# Shaping a helical minibinder against a STAS domain

The surface this binder covers, on a STAS domain-containing protein from Planctomycetota, is mostly helical. A cluster of serines lies at one end. Next comes a greasy patch of methionine, valine and leucine side chains beside a loop glycine, with charged residues around the rim. The binder, an 85-residue miniprotein, lays two helices across it.

Target sequence: MSETEQTDTRTWQPSDGVLVITLPRHTPNGEALELAGEMAHTQPQRHVIVDFSRTQVMTSSMLSQLMVMERQLDAHDKKLILCSVPDNILRMFTCVGLRSLFLFAENQKAALESLGGARCKTGSV

Starting binder: NKIEELKKKLKRLKKAEKRVQKLLAADLQETIYKYQNGESGMTEEEYRKAVKQHMKDMRRVREYFREEKEEVEEELEEEEEEEEQ

Predicted structure:
């Protein structure tokens, strides 16, 4: 059984105020994204970046989970940014009329820069 | 103007709601069809879980758009009342 790798959503925290969620290579991922959304809910006050670099397919369940996450984050003045989104998925957002309701970035670096992650002083100087 | 912008936003939300609901319904129908024809590879328990997830997702989408539309409708009502004063 190789399902563990197919459902393994990866997360990491580049700073205290940001959570990065990297979606798995294979779909569907509704349960994994729901778990990540619960993590964001139990530790509110973090911006969330969802990285699509490993996934080529988006299910309607993933879409519904992203919509819920966006509202939860917006309620706490936090942002949801989708990055590295393949063209076919971006076209889907456009076709259903949701493109303007979500924030997109080229990659994780661009997403982090848009959040102003430079607020932390560099103590190593 | 603000009233016109809010009316346009409400129209976009109603259109997006229809399109997203159509997408979710199509996915549910495909899941049902594949299972009933033995094409899904799912056990009965996995199928029931998948359908339950689809229904949960459809409920989430309904609630999302209901809340979004209510916010816009409240703002529109406030703006229209200010114009009458």
């Amino acid at each position: 059984m190789s399902e563990t790798e197919q459902t393994d959503t990866r997360t990491w925290q580049p700073s205290d105020g940001v959570l990065v969620i990297t979606l798995p290579r294979h779909t569907p991922n509704g349960e994994a994204l729901e778990l990540a959304g619960e993590m964001a809910h139990t530790q509110p006050q973090r911006h969330v970046i969802v990285d699509f670099s490993r996934t080529q397919v988006m299910t309607s369940s993933m879409l519904s989970q992203l919509m819920v996450m966006e509202r939860q984050l917006d309620a706490h003045d936090k942002k949801l940014i989708l990055c590295s989104v393949p063209d076919n998925i971006l076209r889907m957002f456009t076709c259903v009329g949701l493109r303007s309701l979500f924030l997109f970035a080229e990659n994780q670096k661009a997403a982090l820069e848009s959040l102003g992650g430079a607020r932390c002083k560099t103590g190593s100087v | 103007n603000k009233i016109e912008e809010l009316k346009k936003k409400l129209k976009r939300l109603k259109k997006a709601e229809k399109r997203v609901q159509k997408l979710l319904a199509a996915d549910l129908q495909e899941t049902i069809y594949k299972y009933q024809n033995g094409e899904s590879g799912m056990t009965e328990e996995e199928y029931r879980k998948a359908v339950k997830q689809h229904m949960k997702d459809m409920r989430r989408v309904r609630e999302y758009f209901r809340e979004e539309k209510e916010e816009v409708e409240e703002e529109l009502e406030e703006e229209e009342e200010e114009e009458e004063q």

All structures and binding effects here are predicted, not measured, and they could be wrong. Each design makes one or two swaps in the running best binder and is compared with it.

## The second helix over the target's serines and methionine

The first design changes arginine 60 to asparagine, and it comes out ahead in the prediction. On the binder's second helix, Arg60 forms a salt bridge with the target's Glu34 and lies against its Gln65 and Val68. Asn60 keeps only the Val68 contact. The lost contacts don't explain a gain, though a long, flexible arginine may cost more to hold in place than its bridge repays. This becomes the running best.

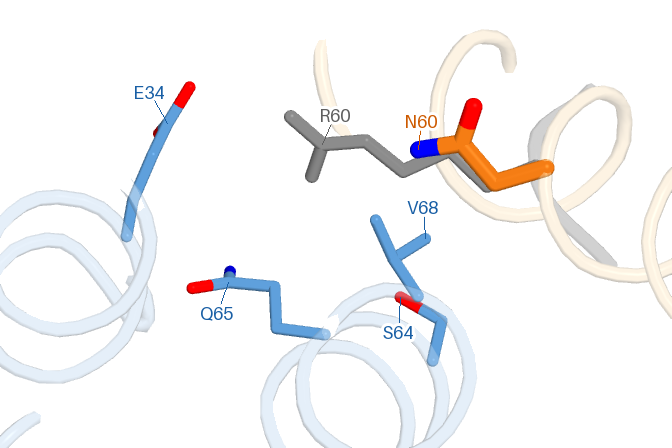
Arginine 60 to asparagine, with the old side chain in gray, the new one in orange, and the target's Glu34, Ser64, Gln65 and Val68 in blue. Only one of the repeated predictions is pictured each time, with dashes for its possible hydrogen bonds; only those that persist from model to model count as bonds in the text.

Swapping aspartate 57 to tyrosine is computed to be unfavorable. The binder's Asp57 hydrogen-bonds to the target's Ser61 and Ser64. Tyrosine still touches both and reaches Gln65, but its only hydrogen bond, to Ser64, involves the backbone. The binder's Glu68 and Glu71 also lose their salt bridges to the target's Arg71. A bulky ring probably fits these serines less well than a short polar group, and Asp57 stays.

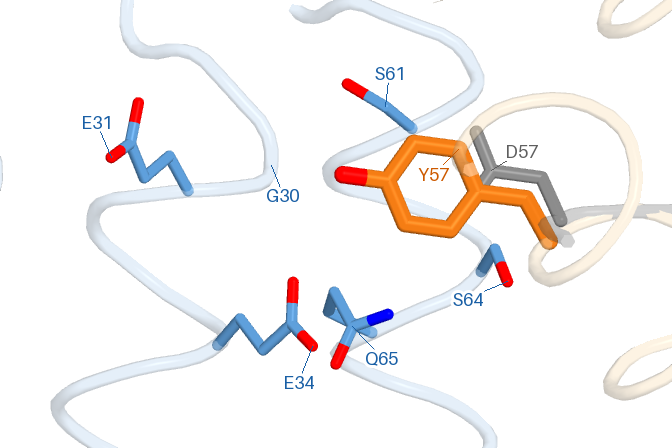
Aspartate 57 to tyrosine, near the target's Glu34, Ser61, Ser64 and Gln65.

The next design pairs aspartate 57 to asparagine with tyrosine 64 to phenylalanine, and the prediction puts it ahead. Asn57 preserves the hydrogen bonds to the target's Ser61 and Ser64 without the charge. The binder's Phe64 rests on the target's Met67 and Arg71, as tyrosine does, and adds Glu70 and Leu101. The binder's Val20 also reaches that methionine. Shedding a hydroxyl may let the ring settle into greasy surroundings, but neither swap can be credited alone. Both are carried forward.

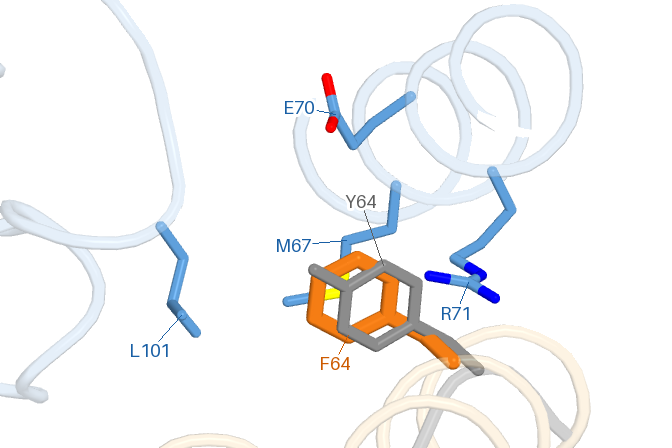
Tyrosine 64 to phenylalanine, with the target's Met67, Glu70, Arg71 and Leu101.

## Around the target's Ser60 and Met67

Changing aspartate 27 to glutamine comes out behind in the prediction. Both side chains reach from the binder's first helix to hydrogen-bond with the target's Ser60, so the contacts offer no explanation. Glutamine's extra length may make the same bond costlier to form. The running best keeps Asp27.

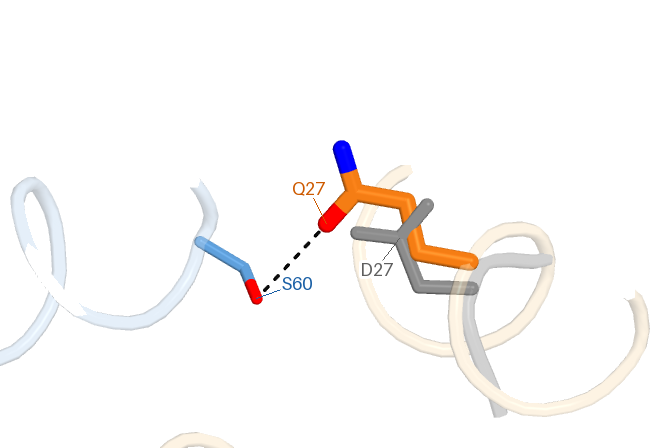
Aspartate 27 to glutamine, beside the target's Ser60.

Phenylalanine 65 to leucine is computed to be strongly unfavorable. Phe65, on the binder's second helix, lies against the target's Met67. Leucine gives up that contact and only grazes the target's Leu98 and Leu101, while the binder's Val20 loses the methionine too. A new hydrogen bond from the binder's Arg19 to the backbone of the target's Cys95 does not compensate. Aromatic rings pair well with methionine sulfur, and being hydrophobic seems insufficient here. Phe65 stays.

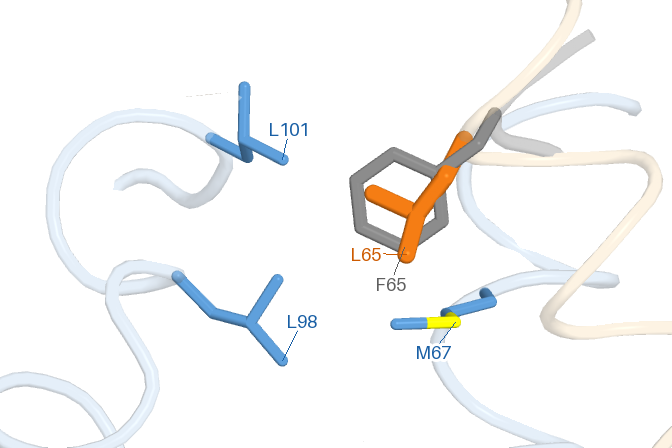
Phenylalanine 65 to leucine, with the target's Met67, Leu98 and Leu101.

With lysine 52 to arginine, the prediction is essentially level. Neither side chain at this second-helix position makes a lasting contact with the target, and the positive charge is preserved. The running best is unchanged.

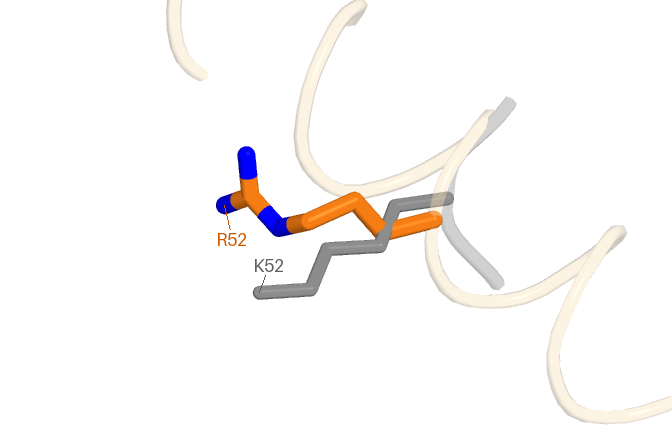
Lysine 52 to arginine, with no target residue near enough to draw.

A design carrying phenylalanine 65 to arginine comes out far behind in the prediction. Arg65 trades the contact with the target's Met67 for a salt bridge to its Glu70. On the other helix, the binder's Leu13 and Ala16 come away from the target's Leu101 and Gly97. As with leucine, removing the ring appears to unsettle packing beyond its own position, and a rim salt bridge is a poor replacement. The swap is dropped.

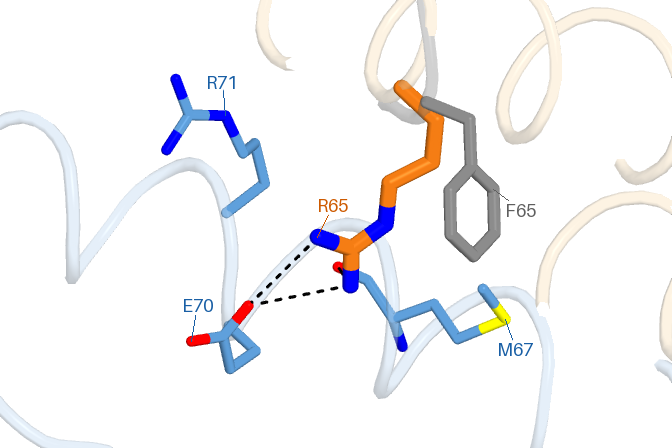
Phenylalanine 65 to arginine, with the old binder laid onto the new pose, near the target's Met67, Glu70 and Arg71.

## The first helix along the target's face

Turning valine 20 to aspartate is computed to be highly unfavorable. The binder's Val20 nestles among the target's Met67, Val96 and Leu98. With aspartate, the complex has no reliable predicted arrangement, so there are no new contacts to read. The likely problem is burying a charge among side chains that cannot replace the water it gives up. Val20 stays.

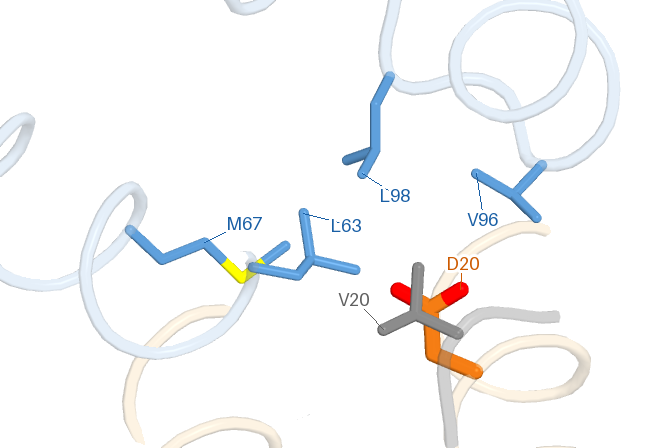
Valine 20 to aspartate, with the variant laid onto the earlier design's pose, among the target's Leu63, Met67, Val96 and Leu98.

Making alanine 16 to phenylalanine and aspartate 27 to leucine together leaves the design far behind in the prediction. Again, the binder cannot be placed with confidence. Its Ala16 normally sits against the target's Gly97, a close approach that may leave no room for a ring, and leucine cannot supply Asp27's hydrogen bond to the target's Ser60. Either swap or both could be responsible, and neither is kept.

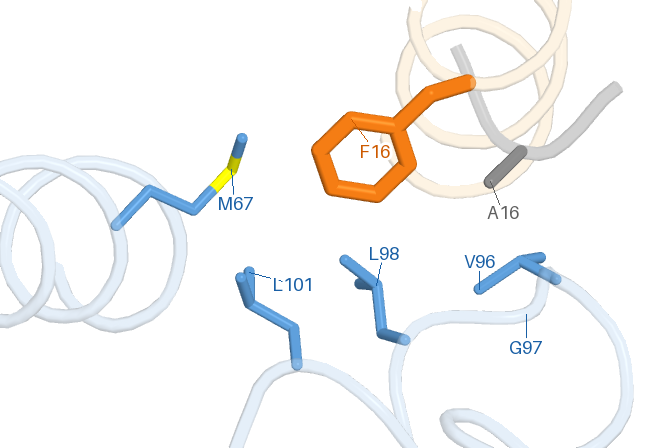
Alanine 16 to phenylalanine, near the target's Val96, Gly97, Leu98 and Leu101.

Leucine 24 to phenylalanine is computed to be favorable. The binder's Leu24 touches only the target's Ser60, whereas Phe24 spreads across Ser60, Leu63 and Ser64. The broader ring plausibly fills space that leucine leaves open, enough to outweigh the binder's Val20 slipping off the target's Met67. This design becomes the running best.

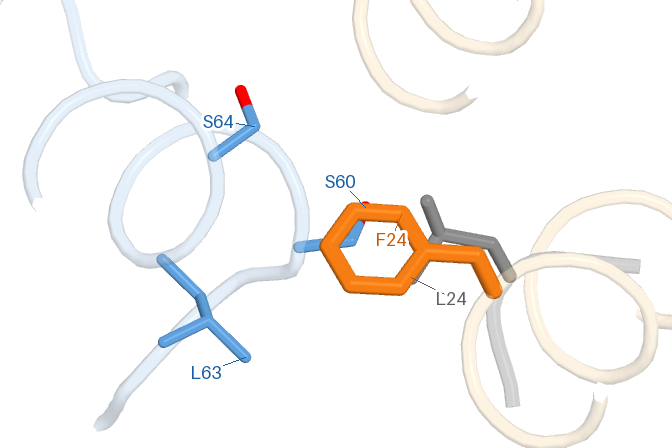
Leucine 24 to phenylalanine, with the target's Ser60, Leu63 and Ser64.

Combining aspartate 27 to asparagine with asparagine 37 to arginine makes no real difference to the prediction. Asn27 only brushes the target's Ser60 where aspartate hydrogen-bonds to it, and binder position 37 has no stable contact before or after. The binder's Phe65 picks up the target's Leu98. The result suggests that the Ser60 bond can be spared when the side chain stays short, though the second swap clouds the comparison. Neither is adopted.

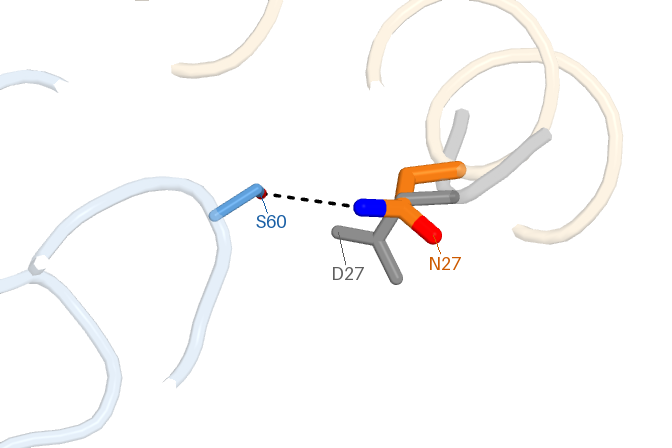
Aspartate 27 to asparagine, beside the target's Ser60.

For leucine 13 to isoleucine, the computed outcome is a tie. The binder's Leu13 leans on the target's Leu101 at one end of the greasy patch, and isoleucine only skims it. The exact fit of this peripheral contact seems to matter little. Leu13 remains.

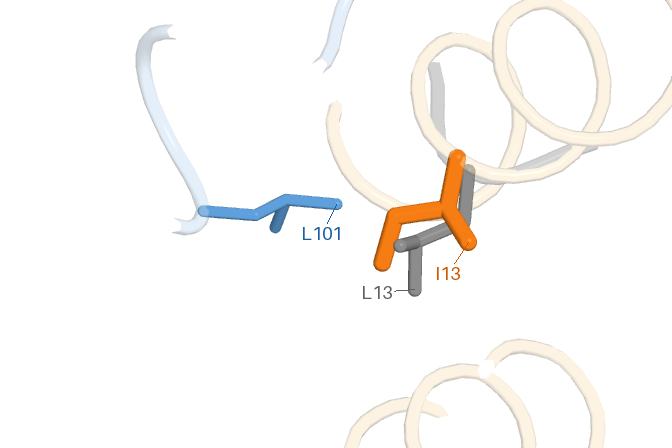
Leucine 13 to isoleucine, next to the target's Leu101.

## The rim and the outer surface

Exchanging glutamate 71 to glutamine is computed to be neutral. The binder's Glu71 forms a salt bridge with the target's Arg71 but also sits near its negatively charged Asp74. Glutamine has little contact with either. Losing an attraction and a repulsion together may roughly cancel, and the running best stands.

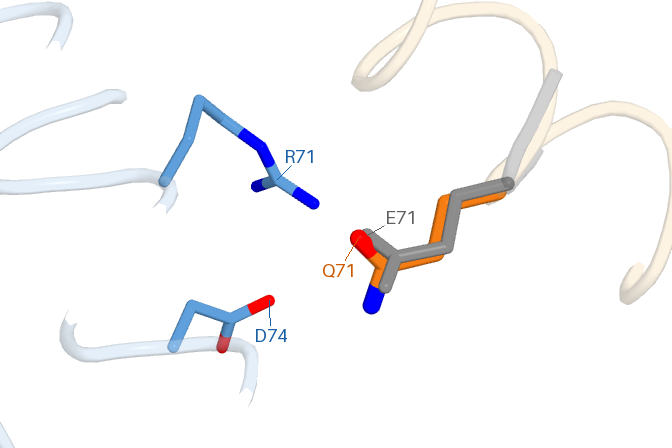
Glutamate 71 to glutamine, with the target's Arg71 and Asp74.

Glutamate 81 to alanine comes out even in the prediction. This position lies near the end of the binder's second helix, where neither residue engages the target. The swap is not taken up.

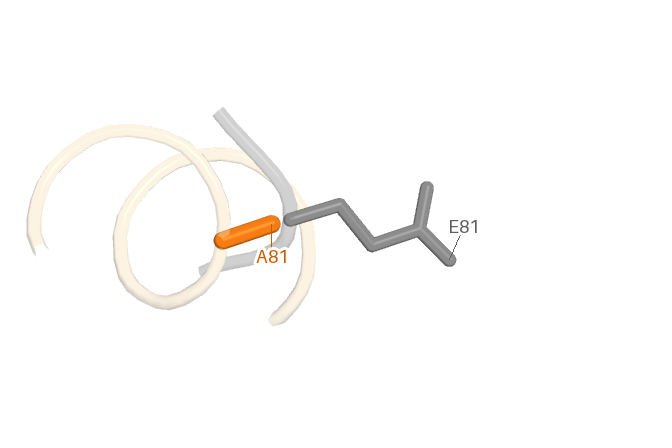
Glutamate 81 to alanine, with no target residue within drawing range.

The prediction is also about the same for tyrosine 33 to aspartate. Replacing a ring with a charge is a big chemical change, but neither residue at this first-helix position holds a contact with the target. Tyr33 is retained.

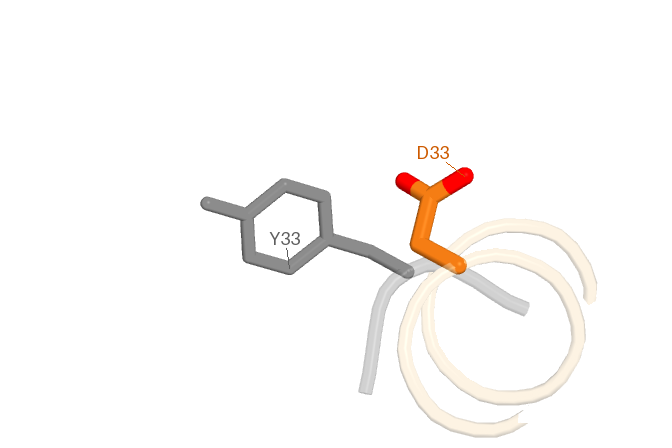
Tyrosine 33 to aspartate, with no target residue close enough to show.

A design with both aspartate 27 to methionine and glutamate 71 to glycine comes out behind in the prediction. Met27 touches the target's Ser60 without a hydrogen bond, and Gly71 loses the bridge to the target's Arg71. The binder's Asn57 gains a bond to that serine, while its Phe65 shifts from the target's Met67 to Leu98. A long side chain at 27, glycine's tendency to loosen helices, or both could account for the loss. Both swaps are discarded.

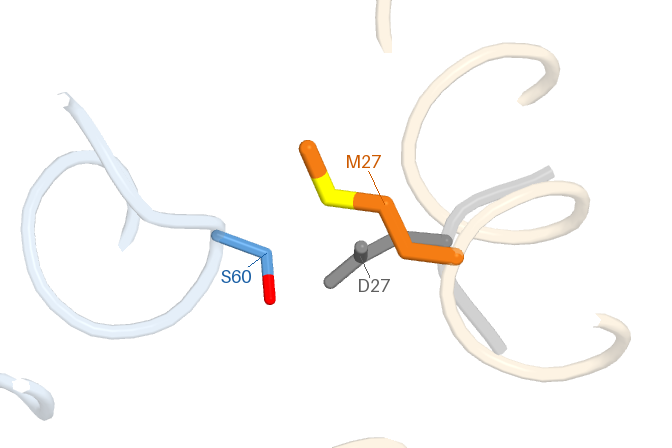
Aspartate 27 to methionine, beside the target's Ser60.

Lysine 56 to valine has no clear computed effect. The binder's Lys56 makes a salt bridge with the target's Glu34, and valine has no regular contact to replace it. As at binder position 60, pairing with this glutamate appears dispensable, perhaps because water weakens charge pairs at the rim. Lys56 stays.

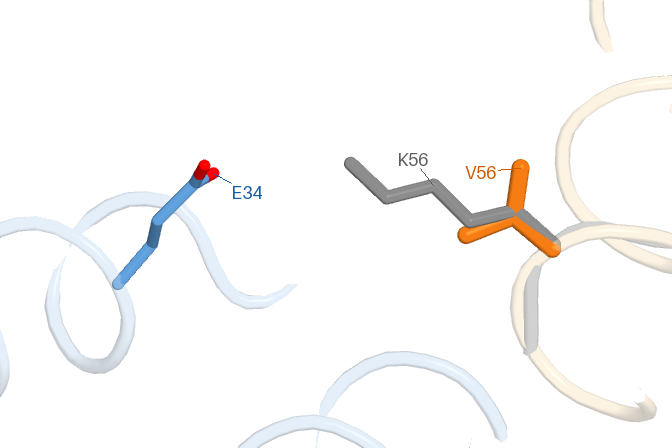
Lysine 56 to valine, with the target's Glu34.

Putting glutamate 71 to glutamine together with glutamate 84 to alanine comes out level in the prediction. Gln71 again gives up the salt bridge and only grazes the target's Arg71 and Asp74. Position 84, at the binder's tip, has no steady partner either way. This matches the glutamine swap alone, and the running best is unchanged.

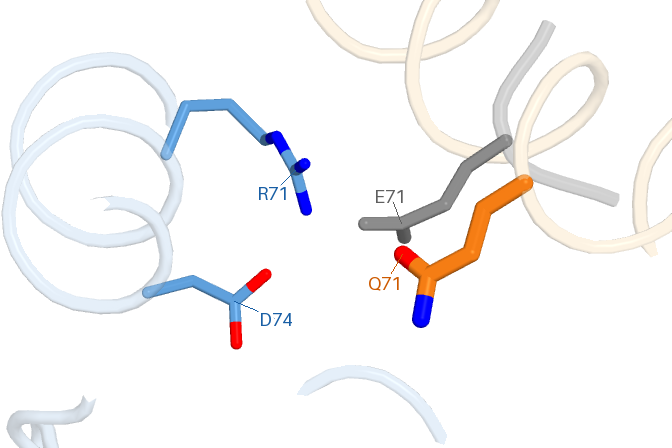
Glutamate 71 to glutamine in the paired design, with the target's Arg71 and Asp74.

## The whole interface

The best design overall carries leucine 24 to phenylalanine, aspartate 57 to asparagine, arginine 60 to asparagine and tyrosine 64 to phenylalanine. It comes out far ahead of the start in the prediction, with a confidently modelled interface.

Final binder: NKIEELKKKLKRLKKAEKRVQKLFAADLQETIYKYQNGESGMTEEEYRKAVKQHMKNMRNVREFFREEKEEVEEELEEEEEEEEQ

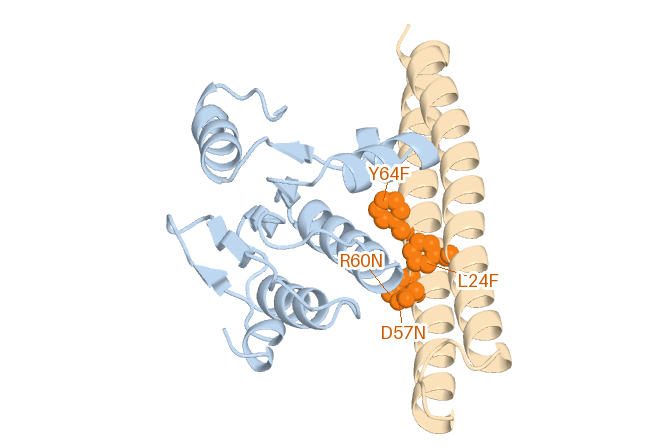
The whole final complex, with the target in pale blue, the binder in pale orange, and side chains that differ from the start as orange spheres.

The predictions favor a binder that covers the target's greasy patch closely. That means phenylalanine at binder position 65 against the target's Met67, and a nonpolar valine at 20 against its Val96 and Leu98. A phenylalanine at binder position 24 suits the target's Ser60, Leu63 and Ser64. The best design also rests Phe64 on the target's Met67, Arg71, Leu101 and Phe102, although that swap is only tested with a partner.

Elsewhere, the predictions favor short polar side chains on the binder: asparagine at 57 for the target's Ser61 and Ser64, aspartate or possibly asparagine at 27 near its Ser60, and asparagine at 60 beside its Val68. The rim salt bridges from binder positions 56 and 71 each look optional, and swaps away from the interface change little.

The predictions weigh most heavily against a charge at binder position 20 and against replacing the ring at 65. They also disfavor tyrosine at 57 and longer side chains at 27. Keeping position 16 small opposite the target's Gly97 is a sensible precaution, though the evidence comes only from a paired swap.